The target was a plasmid stabilization system protein from Olsenella.

Target sequence: MPSTRGSHGMARLLFAEQFIDDAEAIYTPRLASRLERILRMVESFPLSGSSDLPDSIRRVHGDGTRKCSLPPFDLIYEYDEKDDAVTLMGIIPQRRMW

Starting minibinder: MDKKIKNNYKSLLALYILKVKALKKRVKKAKSLDELLEIEEKMAFLNWLFTRMLEYAGDDDEEEKNEVLESVKDIYKEFQKFLKKYIKKRQ

Co-folded model of the target and the binder:
């Protein structure tokens, strides 16, 4: 249970330029509300995202990398426990393009 | 691989200004009302996104945050005035 982490407050959110570009490229009004919900979730519960990621992504982004579902995409973030910081890294298609 | 992180209010504002400038160029080149309306939608999303990122930037400087948020709001209002002139020409 992540109860002890949630009792201190919320993680700092950081935004990679790639994430900003991805979000701009795939925008819809529906995406905006879903993004906001994910941002609030990872801010409060940084470990709630899935660590089940392809090796190609894990190799590039490192061990703290997690994903949240944003159909038809996945939002990729990193959580640094030492700094209690979540970095939004990018948004990629769930199909992976294979 | 490039992890350029935008994590302070000035960096986010600078990027917002750059992206708005690009949209202004697209407005000037637009050839139809449909294209102008698409640009309006894109600008609205950009404004929403940067407003959210500024709220989540995690900085304790509330004065700087509010100044930058007001700048984003002012830039959006000026863009809407600019865009309105071009939409009016097409109606």
């Amino acid at each position: 249970m992540p109860s002890t982490r949630g009792s201190h407050g919320m993680a700092r959110l950081l935004f990679a330029e790639q994430f900003i570009d991805d979000a701009e490229a795939i925008y819809t009004p529906r995406l905006a509300s879903r993004l906001e919900r994910i941002l609030r979730m990872v801010e409060s519960f940084p470990l709630s995202g899935s660590s089940d990621l392809p090796d190609s992504i894990r190799r590039v982004h490192g061990d703290g990398t997690r994903k949240c579902s944003l159909p038809p995409f996945d939002l990729i973030y990193e959580y640094d426990e030492k700094d209690d910081a979540v970095t939004l890294m990018g948004i990629i298609p769930q199909r992976r393009m294979w | 691989m490039d992890k350029k992180i935008k994590n302070n209010y000035k960096s986010l504002l600078a990027l917002y200004i750059l992206k708005v400038k690009a949209l202004k160029k697209r407005v000037k080149k637009a050839k139809s009302l449909d294209e102008l309306l698409e640009i309006e939608e894109k600008m609205a999303f950009l404004n929403w996104l940067f407003t959210r990122m500024l709220e989540y930037a995690g900085d304790d400087d509330e004065e700087e945050k509010n100044e930058v948020l007001e700048s984003v709001k002012d830039i959006y209002k000026e863009f809407q005035k600019f865009l309105k002139k071009y939409i009016k020409k097409r109606q």

All structures and binding outcomes here are in silico predictions from a model, not measurements.

The starting design served as the incumbent, the best design so far, against which variants were compared. The first substitution was K19I, in the binder's first helix, where the lysine formed salt bridges with target D21 and E24 and lay against E24. Predicted affinity after K19I was greatly reduced. The model could not place this variant reliably. Isoleucine cannot pair with carboxylates, so the lost salt bridges were the likely cause.

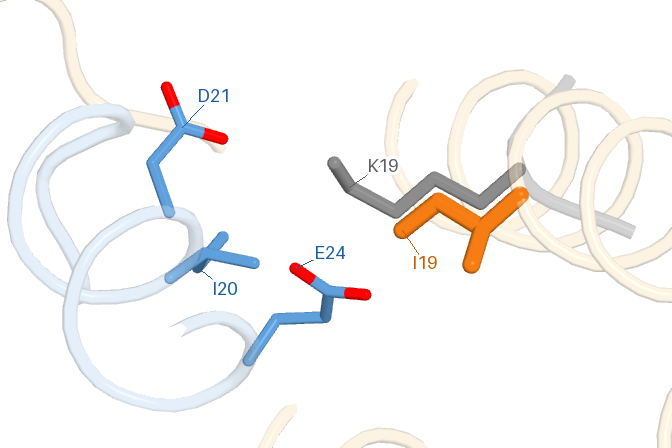
K19I beside target I20, D21 and E24, with the old side chain in gray, the new one in orange and target residues in blue. Here and below, any dashes link polar atoms that lie close in one sampled model; the text follows the consensus of the predictions, so the two can differ.

W48F changed a tryptophan in the binder's second helix that rested on target A32 and L35. Following W48F, the binder was predicted to bind more weakly. No dependable binding mode emerged. The smaller ring may have covered this nonpolar patch less fully.

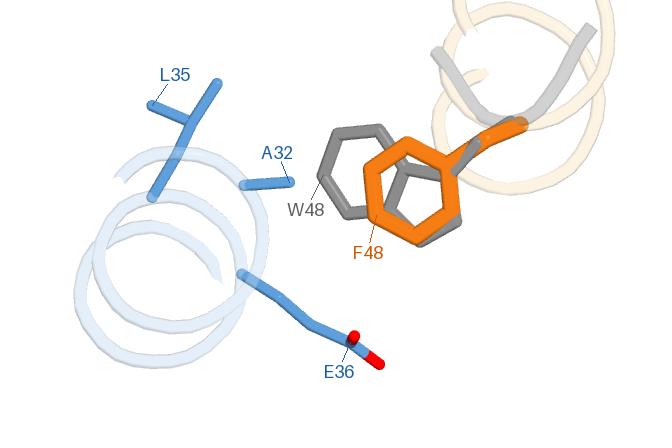
W48F with target A32, L35 and E36.

E41Y replaced a second-helix glutamate that only grazed target Y27. The modelled complex bearing E41Y was likely looser than with the incumbent. Yet the tyrosine lay against target Y27 and P29 and hydrogen-bonded to the P29 backbone. These added contacts did not explain the loss, and the substitution was dropped.

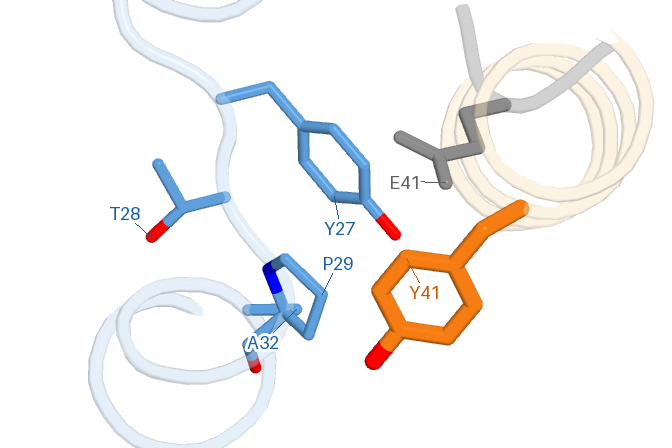
E41Y with target Y27, T28, P29 and A32.

R52Q altered a second-helix arginine that formed a salt bridge with target E36. Computed affinity after R52Q was essentially unchanged, and the incumbent stayed. The glutamine hardly reached E36, while binder E41 settled against target Y27. The salt bridge apparently contributed little, or the new contact offset its loss.

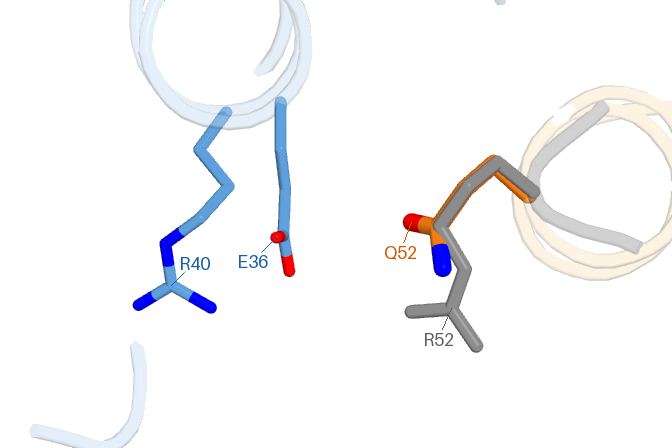
R52Q with target E36 and R40.

M1W+K19Y+W48I changed three binder positions. M1, in the N-terminal loop, brushed target V60; K19 paired with target D21 and E24; and W48 covered target A32 and L35. Following these substitutions, the binder was expected to bind far more weakly. Its placement was uncertain. Substitutions at 19 and 48 had each been unfavorable alone, making both plausible contributors, but the three effects could not be separated.

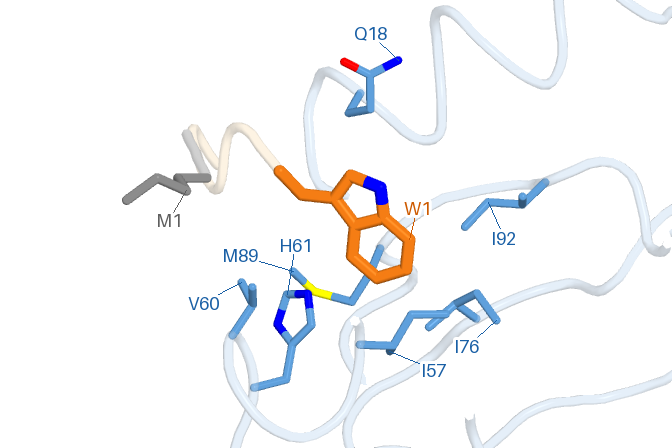
M1W with nearby target residues including I57, V60, H61 and M89.

K19N put a neutral, polar side chain in place of the lysine bridging target D21 and E24. The predicted complex was likely much looser than with the incumbent. The model found no convincing arrangement for it. Asparagine can donate hydrogen bonds but is short and uncharged, which suggested that polarity alone was insufficient here.

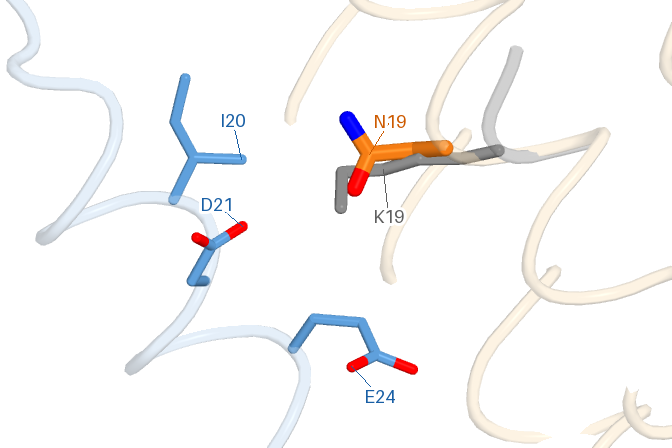
K19N with target I20, D21 and E24.

K3N+L46N+R52N introduced three asparagines. Binder K3, in the N-terminal loop, paired with target E78 and leaned on M89. In the second helix, L46 skimmed target E24 and R52 paired with target E36. Predicted affinity after these substitutions fell sharply. No reliable contacts could be read. Since R52Q had given up the E36 salt bridge without evident cost, the changes at 3 and 46 were reasonable suspects, though none of the three was tested alone.

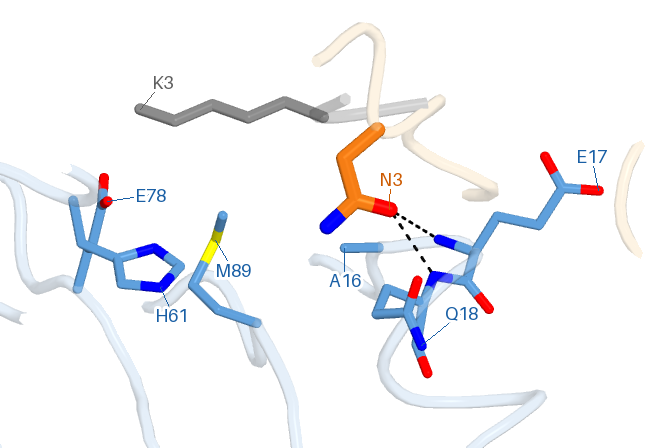
K3N with nearby target residues including E17, E78 and M89.

K19E reversed the charge of the binder residue that paired with target D21 and E24. Following K19E, the binder was predicted to bind more weakly. Its position on the target was unresolved. Like every other replacement of K19, glutamate removed the positive charge, the probable cause of the decline. Why an acid facing two acids cost less than isoleucine or asparagine remained unexplained.

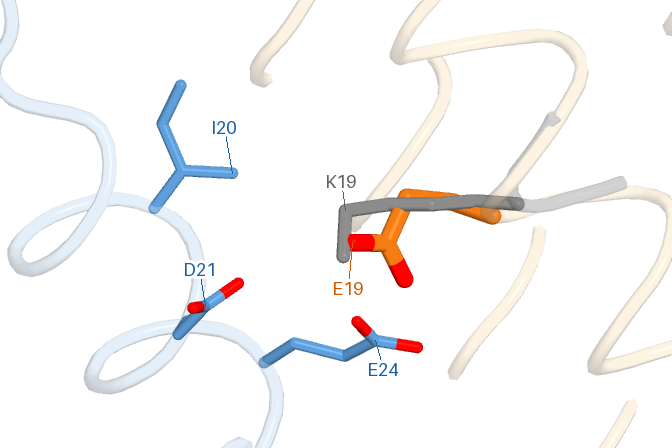
K19E with target I20, D21 and E24.

L46A shortened the second-helix leucine that made only glancing contact with target E24. The modelled complex was likely looser than with the incumbent. The variant could not be docked with any certainty. So marginal a contact hardly accounted for this, although the leucine may also have supported neighboring binder side chains.

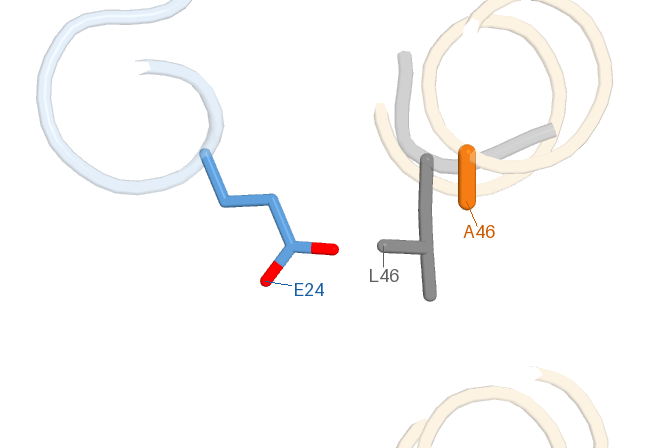
L46A with target E24.

K4N changed a residue in the binder's N-terminal loop whose backbone hydrogen-bonded to that of target E17. Computed affinity after K4N was about the same, so the substitution was not kept. The asparagine held no persistent contact with the target, suggesting that this backbone bond was dispensable.

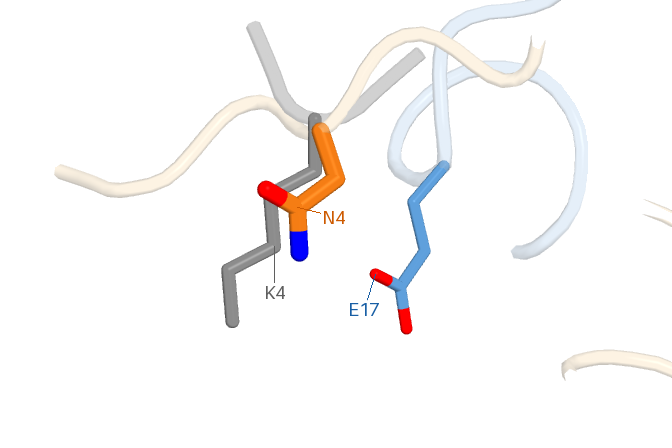
K4N with target E17.

K42R+L49E+R52I altered three second-helix residues: K42 lay against target Y27, L49 against target A23, and R52 paired with target E36. Following these substitutions, the binder was expected to bind more weakly. No trustworthy structure resulted. L49E may have put a charge on a nonpolar contact close to the acidic target E24, but its effect was not isolated.

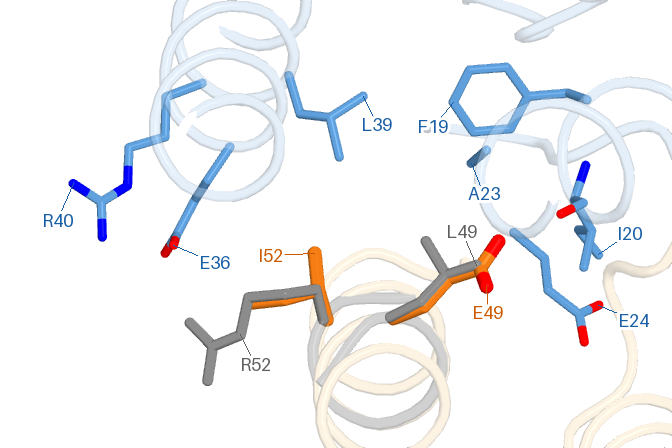
L49E and R52I with target residues including I20, A23, E24, E36 and R40.

L12V+L46M+M53F exchanged three hydrophobic binder residues for others. L12, in the first helix, grazed target I20. In the second, L46 grazed target E24 and M53 sat against target F15 and I20. The predicted complex was likely looser than with the incumbent. The binding mode was poorly defined. Side-chain shape may have mattered as well as hydrophobicity, though no single substitution could be blamed.

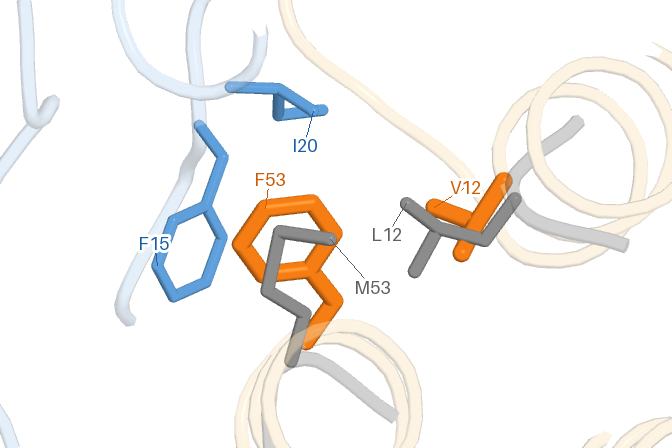
M53F and L12V with target F15 and I20.

F50L replaced a second-helix phenylalanine that rested on target I20. Predicted affinity after F50L was reduced. The model did not settle on a placement. Leucine kept the nonpolar character but may have offered too little surface to I20.

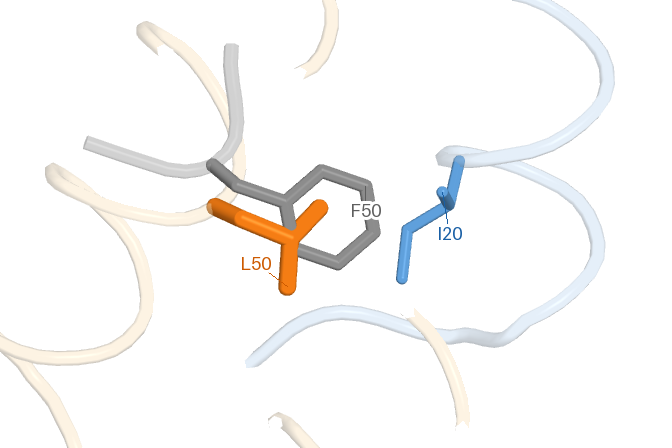
F50L with target I20.

F50M put a flexible side chain in place of the same ring against target I20. Following F50M, the binder was predicted to bind more weakly. Its contacts were again indeterminate. Taken with F50L, this suggested a need for the bulk or rigid, flat face of phenylalanine.

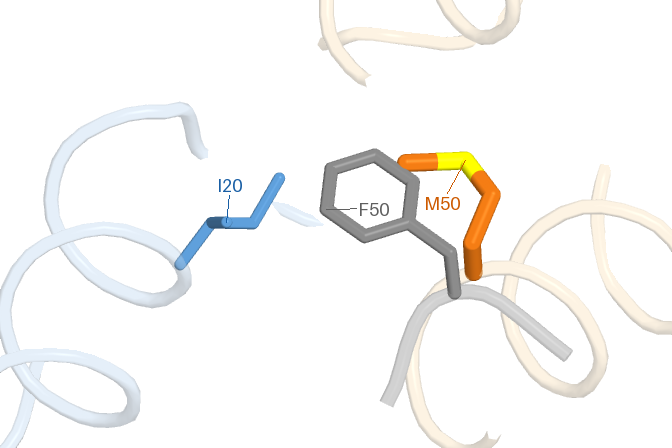
F50M with target I20.

L12Q made polar the first-helix leucine at the edge of target I20. The modelled complex was likely looser than with the incumbent. The glutamine kept no stable target contact, while binder L49 came to rest on target I20. The contacts offered little explanation; the leucine may have helped hold the binder's own hydrophobic residues in place.

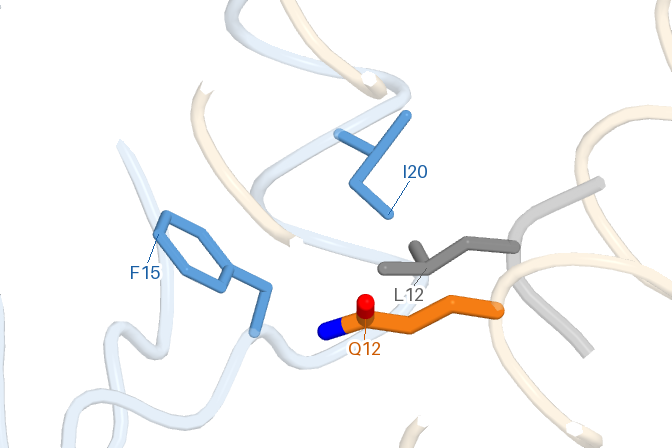
L12Q with target F15 and I20.

L15F enlarged a first-helix leucine that lay against target I20. Predicted affinity after L15F improved, and this variant became the incumbent. The phenylalanine kept the I20 contact and extended to target E17, which binder K6 now also touched. The broader ring probably covered more of this target helix, including the nonpolar stem of the glutamate.

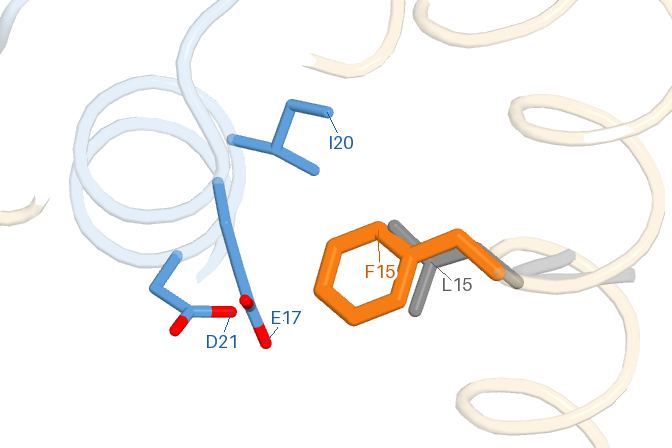
L15F with target E17, I20 and D21.

R52E+M53A+Y56K was added to the L15F design, all in the second helix. Binder R52 had paired with target E36, M53 had touched target F15 and I20, and Y56 had lain across target L13, F15, L39 and E43. Following these substitutions, the binder was predicted to bind much more strongly, and the variant became the incumbent.

The binder shifted on the target. Its E52 formed a salt bridge with target R40, and both E52 and A53 contacted target F15. Binder K56 paired with target E43, rested on target L13 and made a backbone-to-backbone hydrogen bond with it, although its charge lay near that of target R40. Binder F45 gained contact with target L35, while binder K4 and K6 lost their backbone bonds to target E17 and F15, respectively. The two new charge pairs, perhaps with room made by the small alanine, likely favored the shifted position, but no substitution could be credited individually.

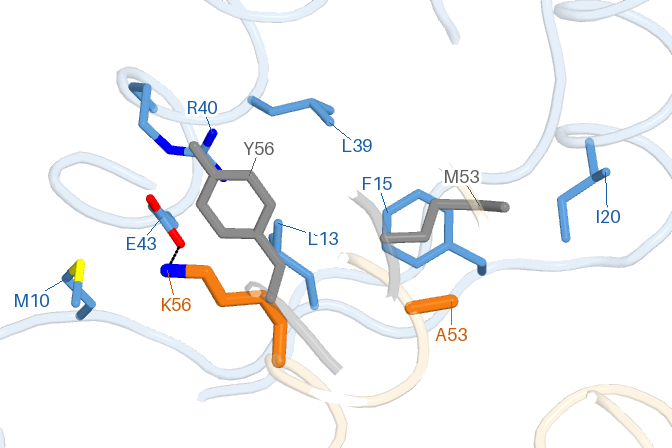
Y56K and M53A with target residues including L13, F15, R40 and E43.

The best design overall carried L15F+R52E+M53A+Y56K. It had a confidently modelled interface and was predicted to bind far more strongly than the starting design.

Final sequence: MDKKIKNNYKSLLAFYILKVKALKKRVKKAKSLDELLEIEEKMAFLNWLFTEALEKAGDDDEEEKNEVLESVKDIYKEFQKFLKKYIKKRQ

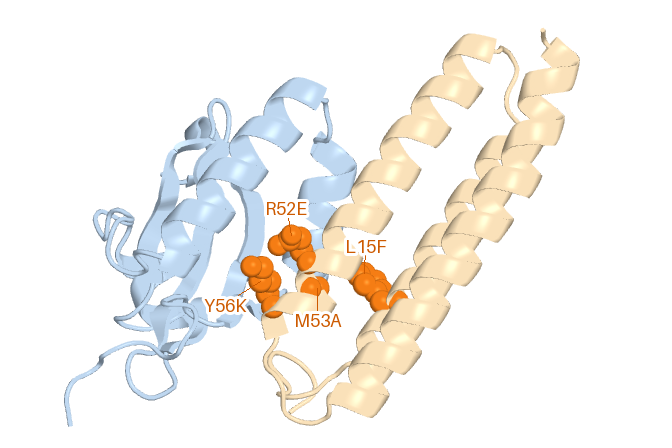
The final complex, with the target in pale blue, the binder in pale orange and side chains that differ from the start as orange spheres.

For this target, the predictions favored a hydrophobic center bordered by complementary charges. Lysine at binder 19, facing target D21 and E24, was the clearest preference. Phenylalanines at binder 15 and 50 suited target I20, and tryptophan was preferred at 48, where it finally lay against target E36 and L39. Binder F45, never varied, spanned target A23, Y27, A32 and L35. Glutamate at 52, alanine at 53 and lysine at 56 were favored as a set, matching target R40, F15 and E43, respectively. In the final model, binder K4 held the contacts with target E78 and M89 first made by K3.

The predictions argued against removing the positive charge at binder 19, shrinking the aromatics at 48 or 50, and placing tyrosine at 41 despite its extra contacts. They also favored keeping the leucines at 12 and 46, even though both had seemed peripheral in the starting complex.